# Editing an antibody Fv against a cyclophilin-type domain

An arginine sits on a strand of the target beside a phenylalanine, placing a positive charge next to a hydrophobic surface. The target is a PPIase cyclophilin-type domain-containing protein from Alteromonadaceae, and most of the site around this arginine is made of loops.

Target sequence: MSFNQHFAVETSVGNFVIELKVKQAPITCAYFIQLLSSGTLTNGTLFRVLTDKNQQAAPRINVVQLGSDKKLDELRTTIEHESTSISGLSHKKWCVSLARFNPGEAYQSFFVCMRDEPALNFGGTRHPDGQGFACFGGVVKGYEVVEKLYKIAGHQEMLEPAINIDSYHLVN

Starting Fv: VH: QVQLQESGPGLVKPSQTLSLTCSFSGFSSFNIFDIIGWIRQPSGKGLEWLAHILKSGSTKYNPSLKSRLTISKDTSKNQVSLKITSVTAADTAVYFCARSSLERRHLEDWGQGTLVTVSS VL: DIQMTQSTSSLSASVGDRVTITCRASQDISNSLSWYQQKPGKAVKLLIYYAKYLQSGVPSRFSGSGSGTDYTLTISSLQQEDFATYFCLQYYSRTLTFGQGTKLEIK

This is the structural model for those sequences.
Amino acid sequence: MSFNQHFAVETSVGNFVIELKVKQAPITCAYFIQLLSSGTLTNGTLFRVLTDKNQQAAPRINVVQLGSDKKLDELRTTIEHESTSISGLSHKKWCVSLARFNPGEAYQSFFVCMRDEPALNFGGTRHPDGQGFACFGGVVKGYEVVEKLYKIAGHQEMLEPAINIDSYHLVN
Amino acid sequence: QVQLQESGPGLVKPSQTLSLTCSFSGFSSFNIFDIIGWIRQPSGKGLEWLAHILKSGSTKYNPSLKSRLTISKDTSKNQVSLKITSVTAADTAVYFCARSSLERRHLEDWGQGTLVTVSS
Amino acid sequence: DIQMTQSTSSLSASVGDRVTITCRASQDISNSLSWYQQKPGKAVKLLIYYAKYLQSGVPSRFSGSGSGTDYTLTISSLQQEDFATYFCLQYYSRTLTFGQGTKLEIK
Repeated sequence: MSFNQHFAVETSVGNFVIELKVKQAPITCAYFIQLLSSGTLTNGTLFRVLTDKNQQAAPRINVVQLGSDKKLDELRTTIEHESTSISGLSHKKWCVSLARFNPGEAYQSFFVCMRDEPALNFGGTRHPDGQGFACFGGVVKGYEVVEKLYKIAGHQEMLEPAINIDSYHLVN
Repeated sequence: QVQLQESGPGLVKPSQTLSLTCSFSGFSSFNIFDIIGWIRQPSGKGLEWLAHILKSGSTKYNPSLKSRLTISKDTSKNQVSLKITSVTAADTAVYFCARSSLERRHLEDWGQGTLVTVSS
Repeated sequence: DIQMTQSTSSLSASVGDRVTITCRASQDISNSLSWYQQKPGKAVKLLIYYAKYLQSGVPSRFSGSGSGTDYTLTISSLQQEDFATYFCLQYYSRTLTFGQGTKLEIK
């Protein structure tokens, strides 16, 4: 994996590994590596799980969302939005994508798709601006751990309490 | 499912401080994305946004009124409060609280409003 | 500071009529506009968000259109319950501003 970097997410139910698609989404990957190296994800959590049953927004998507849930409006950063039309990636099952407000307005969290989610691609309608989300990687190991985390979902999209993530770290 | 209810004094004398409280409930209690704000409407006039507050405590105020406004929260009671100092007859209005979110930003849920009259 | 203008303060119409209500922004707001219905004694109701998307539970006779600075709310066939005041809101900036409102009255 000479171009792509990997990072491990360590949880109480096991570990999973995400591959960063550095060639396809270099700006988004650099931002995320900055989050890892700066310690911004320290004490991060799994704080949101969206299922077909527990969300108000449409179209419905199935994702787990992790990262820092603190001071979202103060810590956000603007980067160039690497939509799926630019990167050539798509929101297939297991893809890892960047949470945002406006295009490129990243906040320090990310999500994993639990099924194919074309509504998250450029031109999709999950976000009403039609710009989609910046997919930048995918789960490559520990799929069963991510499925266990997804099954923690309740009737509300926010987890109360949120589940602490033991660590995030780059791996070779 | 979000329910918002304003309460206030009804009548306030000029130069006094107006205090308002918004009580809210629902499946999604005040979470990290939620924004609670205040809007007012003088009789026969349009709506004016006053202020908002997040669960984090971060606030934003209408610049034209900022020196007179204070918004605060009590998360344990699911309440948000607004104070307006040195009121005049121009502050007579129906006052609404409303919810939005960091993700969508438009106002989604509104209270019924509470009338405040400033009169001697 | 973004100013929102609803040039018509009041309209008279009959049940069954098609009605349009307009809202103009002082700058491009990139479809970050919502429409609201206000009736006396009732909570304000969201109708349309992001210029064109219908809020859940709102009848399909309501629609929104426009882009840039010019936006329109359309009611395709008025019902008795649609007589109300309608406001636009821009949420492009962090400082929210509303149009002045358009009162829709029975003819």

Nothing here is measured in a lab: the structures are predicted, and every outcome is a computed judgment of the interface. Binder residues are marked VH or VL and numbered sequentially along each chain. Residues without a chain label belong to the target.

## Round 1: VH N31Y/R104N

VH N31, in CDR-H1, rests against M158, while VH R104, in CDR-H3, lies near the like-charged R126. The modelled interaction gets much weaker, and the starting design remains the current lead. The variant has no reliable placement, so contacts cannot show which edit is responsible.

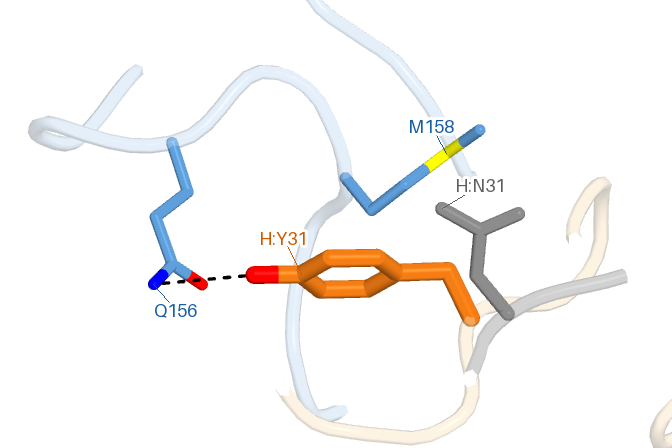
VH N31Y near Q156 and M158, with the old side chain gray, the new one orange and target residues blue. Throughout, dashed lines are the polar contacts of just the one model drawn; the discussion ignores those that don't recur across predictions.

## Round 2: VL Y53N

VL Y53, in CDR-L2, lies against P128. The edit is expected to help and is carried forward. Asparagine only grazes the proline, so added contact does not explain the gain. Perhaps a smaller side chain fits more easily beside this target loop.

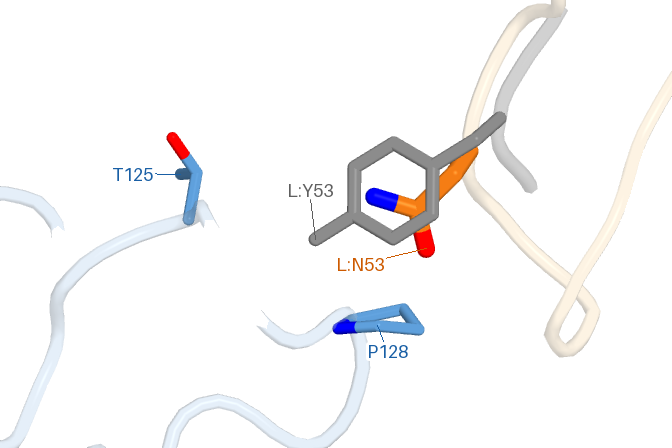
VL Y53N beside T125 and P128.

## Round 3: VH L54Y/K55V

In CDR-H2, VH L54 contacts D73 and VH K55 forms a salt bridge with E160. This pair is expected to hurt badly and is dropped. The Fv's position becomes uncertain. Losing the charge pair could matter, as could crowding D73 with a ring.

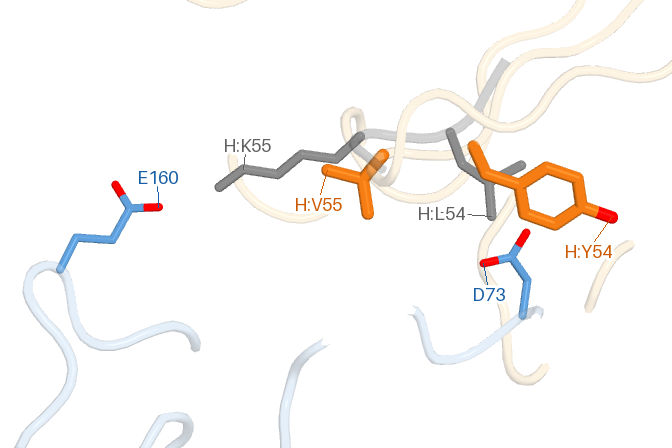
VH L54Y/K55V laid onto the earlier design's pose, with D73 and E160.

## Round 4: VL Y50I

The ring of VL Y50, in CDR-L2, meets P128 and D129. With isoleucine, the modelled interaction is far weaker, so tyrosine stays. No dependable pose emerges. Aromatic faces often stack well on proline, and a branched aliphatic side chain probably cannot supply that surface.

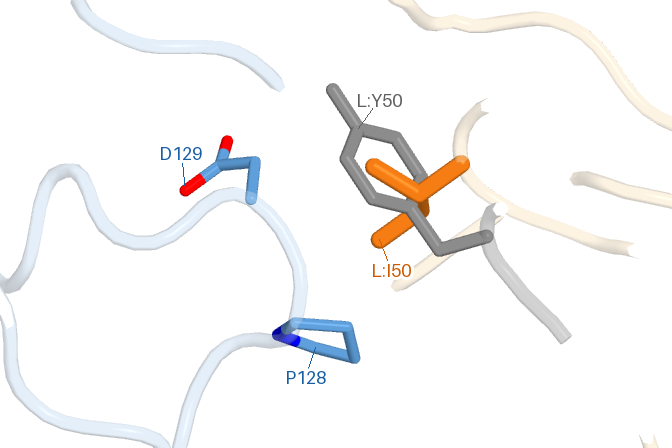
VL Y50I with P128 and D129.

## Round 5: VH F27Y/VL Y49W

VH F27, in CDR-H1, brushes Q156, and the framework residue VL Y49 leans on P128. The modelled interaction gets weaker, and neither edit is kept.

Neither new ring holds a contact with the target. Elsewhere, VH S56 gains K70, VH F33 loses Y107, and VH L102 trades F101 for packing and a backbone hydrogen bond with Y107. Edits at the rim appear to have shifted the center of the interface.

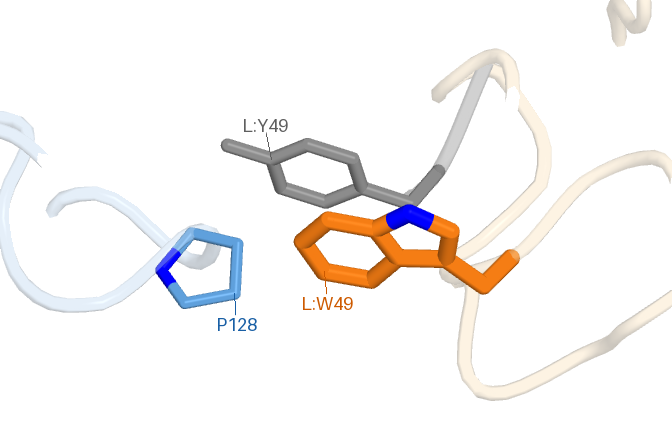
VL Y49W next to P128.

## Round 6: VH S29N

VH S29, in CDR-H1, hydrogen-bonds to E160. The prediction is essentially unchanged, and the current lead stands. Asparagine finds no lasting partner, which suggests that the serine's bond contributes little.

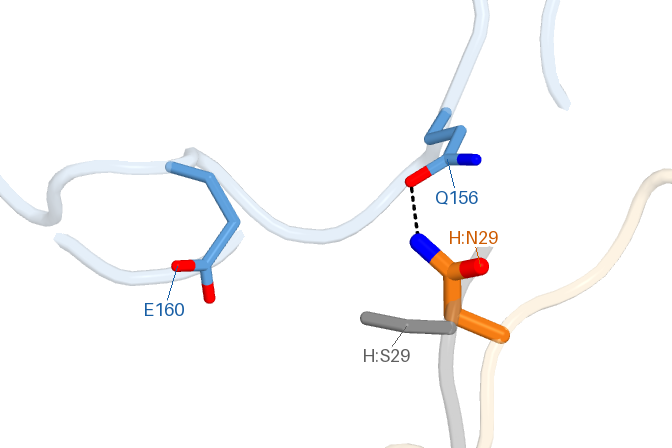
VH S29N near Q156 and E160.

## Round 7: VH L102Y

VH L102, in CDR-H3, nestles among L72, D73 and F101. Tyrosine is expected to hurt severely and is not adopted. The complex can no longer be modelled with confidence. A long, rigid ring with a polar tip may not fit the largely hydrophobic space that leucine occupies.

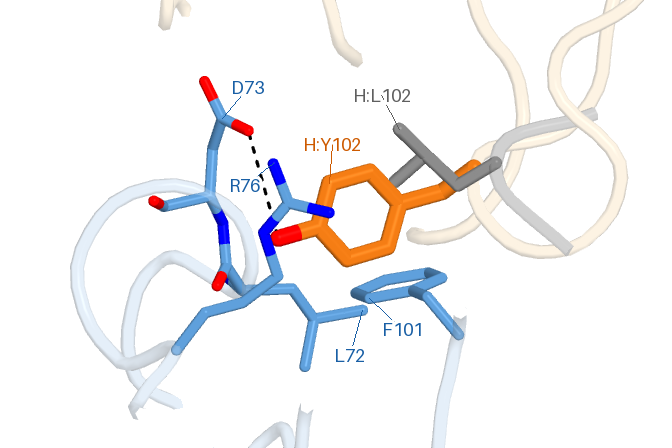
VH L102Y among L72, D73, R76 and F101.

## Round 8: VH D34T/VH R104L/VL S32Q

VH D34 (CDR-H1) and VL S32 (CDR-L1) have no stable target partners, and VH R104 only skims A57 in the current lead. The modelled interaction gets stronger, and all three edits are carried forward.

VH L104 settles against H127 and P128, VL Q32 hydrogen-bonds to N102, and VH T34 still lacks a partner. Leucine plausibly suits the histidine and proline rings, and glutamine reaches farther than serine, but the gain belongs to the set.

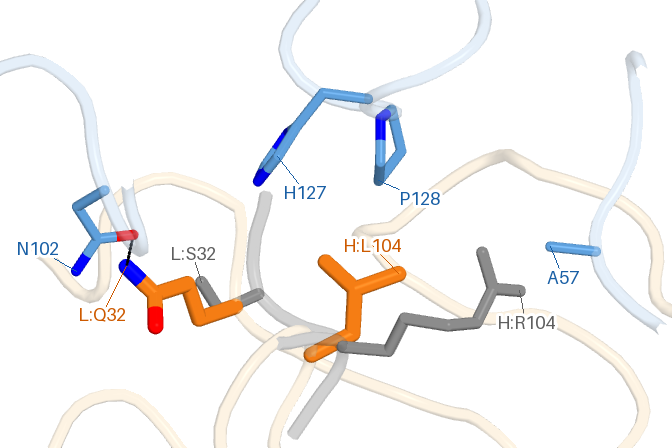
VH R104L/VL S32Q with A57, N102, H127 and P128.

## Round 9: VH F33Y/E103N

VH F33, in CDR-H1, is surrounded by F47, R48, L72, F101, Y107 and M158. VH E103, in CDR-H3, touches F101 and forms a salt bridge with R48, the strand arginine. These edits weaken the modelled interaction sharply and are discarded.

No trustworthy arrangement is found. Burying a hydroxyl in a mostly nonpolar pocket could be costly, as could removing the charge that pairs with R48. This round cannot separate the two.

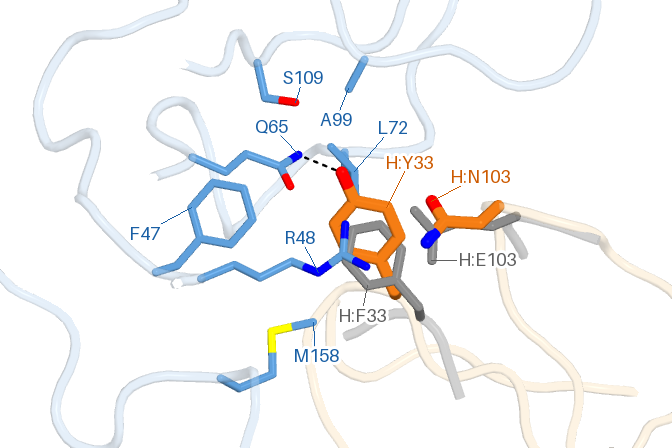
VH F33Y/E103N with surrounding residues including F47, R48, L72 and M158.

## Round 10: VH L102V

VH L102 still contacts L72, D73 and F101. Shortening it is expected to hurt greatly, so the current lead keeps leucine. Valine retains only F101, and a hydrogen bond gained between VH E103 and Y107 does not compensate. Together with the tyrosine result, this suggests a narrow size preference: valine falls short, while tyrosine is too bulky.

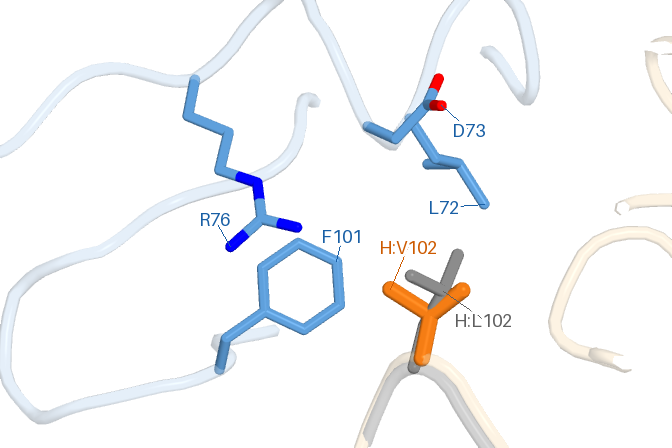
VH L102V among L72, D73, R76 and F101.

## Round 11: VH S29H/VL N53V/VL R94N

VH S29 now only brushes E160, VL N53 grazes P128, and VL R94, in CDR-L3, sits near the similarly charged R76. The modelled interaction holds about level, and the edits are left behind.

VL V53 stays in light contact with P128, while the other new residues make no persistent contact. The bond from VL Q32 to N102 disappears. These positions may be tolerant, or relief of charge repulsion may offset the lost bond.

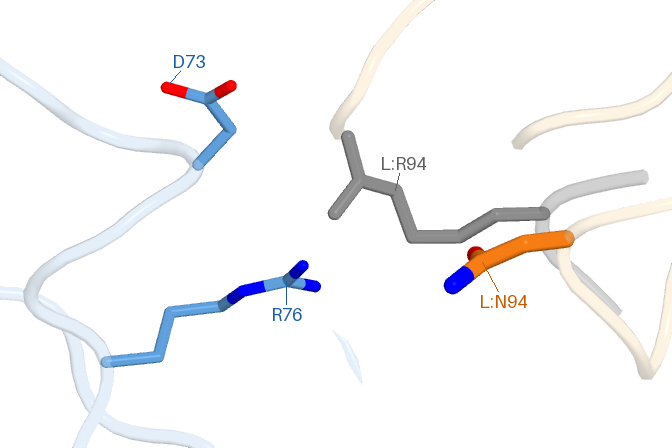
VL R94N near D73 and R76.

## Round 12: VH N31Q/VH L104R/VL Y50W

VH N31 meets M158, VH L104 covers H127 and P128, and VL Y50 lies on P128 and D129. The combination is expected to hurt, and the current lead is unchanged.

VH Q31 keeps M158, VL W50 adds H127, and VH R104 exchanges leucine's packing for a hydrogen bond to the R126 backbone. N102 now bonds to VH R105 instead of VL Q32. Lost nonpolar packing may outweigh the new contacts, although no single edit can be blamed.

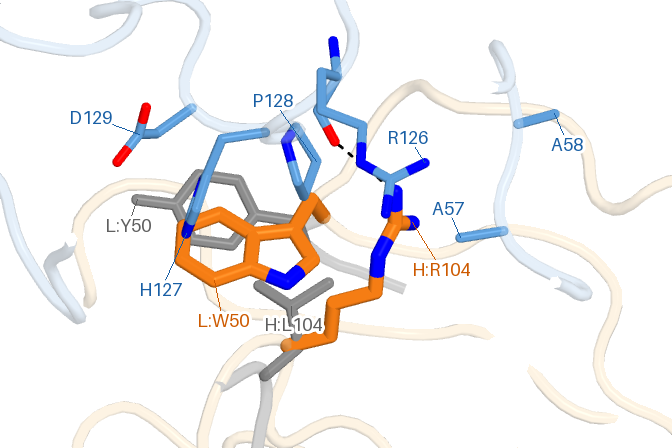
VL Y50W/VH L104R with A57, A58 and the loop from R126 to D129.

## Round 13: VH N31K/VH I32R/VL Y50K

VH N31 touches M158, and its CDR-H1 neighbor VH I32 contacts F47, D69, L72 and M158. VL Y50 rests on P128 and D129. A far weaker modelled interaction rules this set out. The Fv has no convincing placement, possibly because the edits push positive charges against largely nonpolar surfaces near R48.

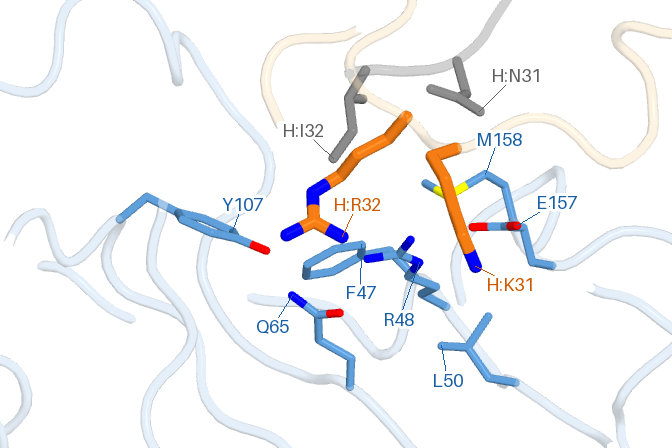
VH I32R/N31K laid onto the earlier design's pose, with residues including F47, R48, Y107 and M158.

## Round 14: VH H106Y/VL N31G

Neither VH H106 (CDR-H3) nor VL N31 (CDR-L1) consistently touches the target. The pair is expected to help and joins the current lead. The new residues also lack stable target contacts, but VL Y50 now reaches H127. An indirect adjustment of the loops is possible, though the contacts do not establish the cause.

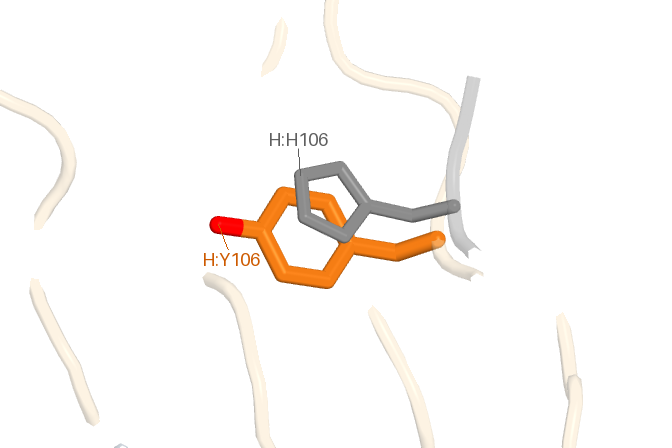
VH H106Y, with no target residue close enough to draw.

## The resulting design

The best design comes from round 14 and carries VH D34T/R104L/H106Y and VL N31G/S32Q/Y53N. Its interface is confidently predicted, and its modelled interaction is much stronger than that of the starting Fv.

Final Fv: VH: QVQLQESGPGLVKPSQTLSLTCSFSGFSSFNIFTIIGWIRQPSGKGLEWLAHILKSGSTKYNPSLKSRLTISKDTSKNQVSLKITSVTAADTAVYFCARSSLELRYLEDWGQGTLVTVSS VL: DIQMTQSTSSLSASVGDRVTITCRASQDISGQLSWYQQKPGKAVKLLIYYAKNLQSGVPSRFSGSGSGTDYTLTISSLQQEDFATYFCLQYYSRTLTFGQGTKLEIK

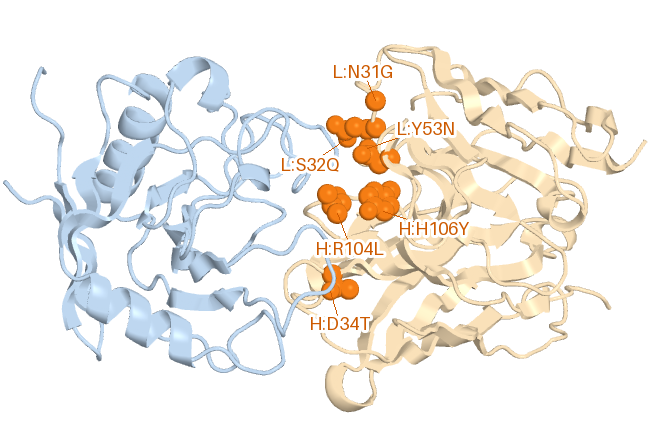
The whole final complex, with the target pale blue, the binder pale orange and side chains that differ from the start as orange spheres.

## What this target wants from a binder

The predictions favor a hydrophobic center with a charge partner for the strand arginine. VH I32 and VH F33 cover the surface around F47, L72 and M158, while the acidic VH E103 pairs with R48. Support for these comes from contacts and combined edits. Single edits show more directly that VH position 102 prefers leucine over a shorter or a bulkier side chain.

Around P128, the predictions favor an aromatic tyrosine at VL 50 and something smaller than tyrosine at VL 53, where asparagine ends up hydrogen-bonded to the proline's backbone. The preferred combination also has tyrosine at VL 49, nonpolar leucine at VH 104, and glutamine at VL 32 reaching N102.

Changes to avoid, on this computed evidence, are resizing VH L102, removing the ring at VL 50, crowding positive charges onto the nonpolar contacts, and replacing VH F33 with VH E103, or VH L54 with VH K55, as edited pairs.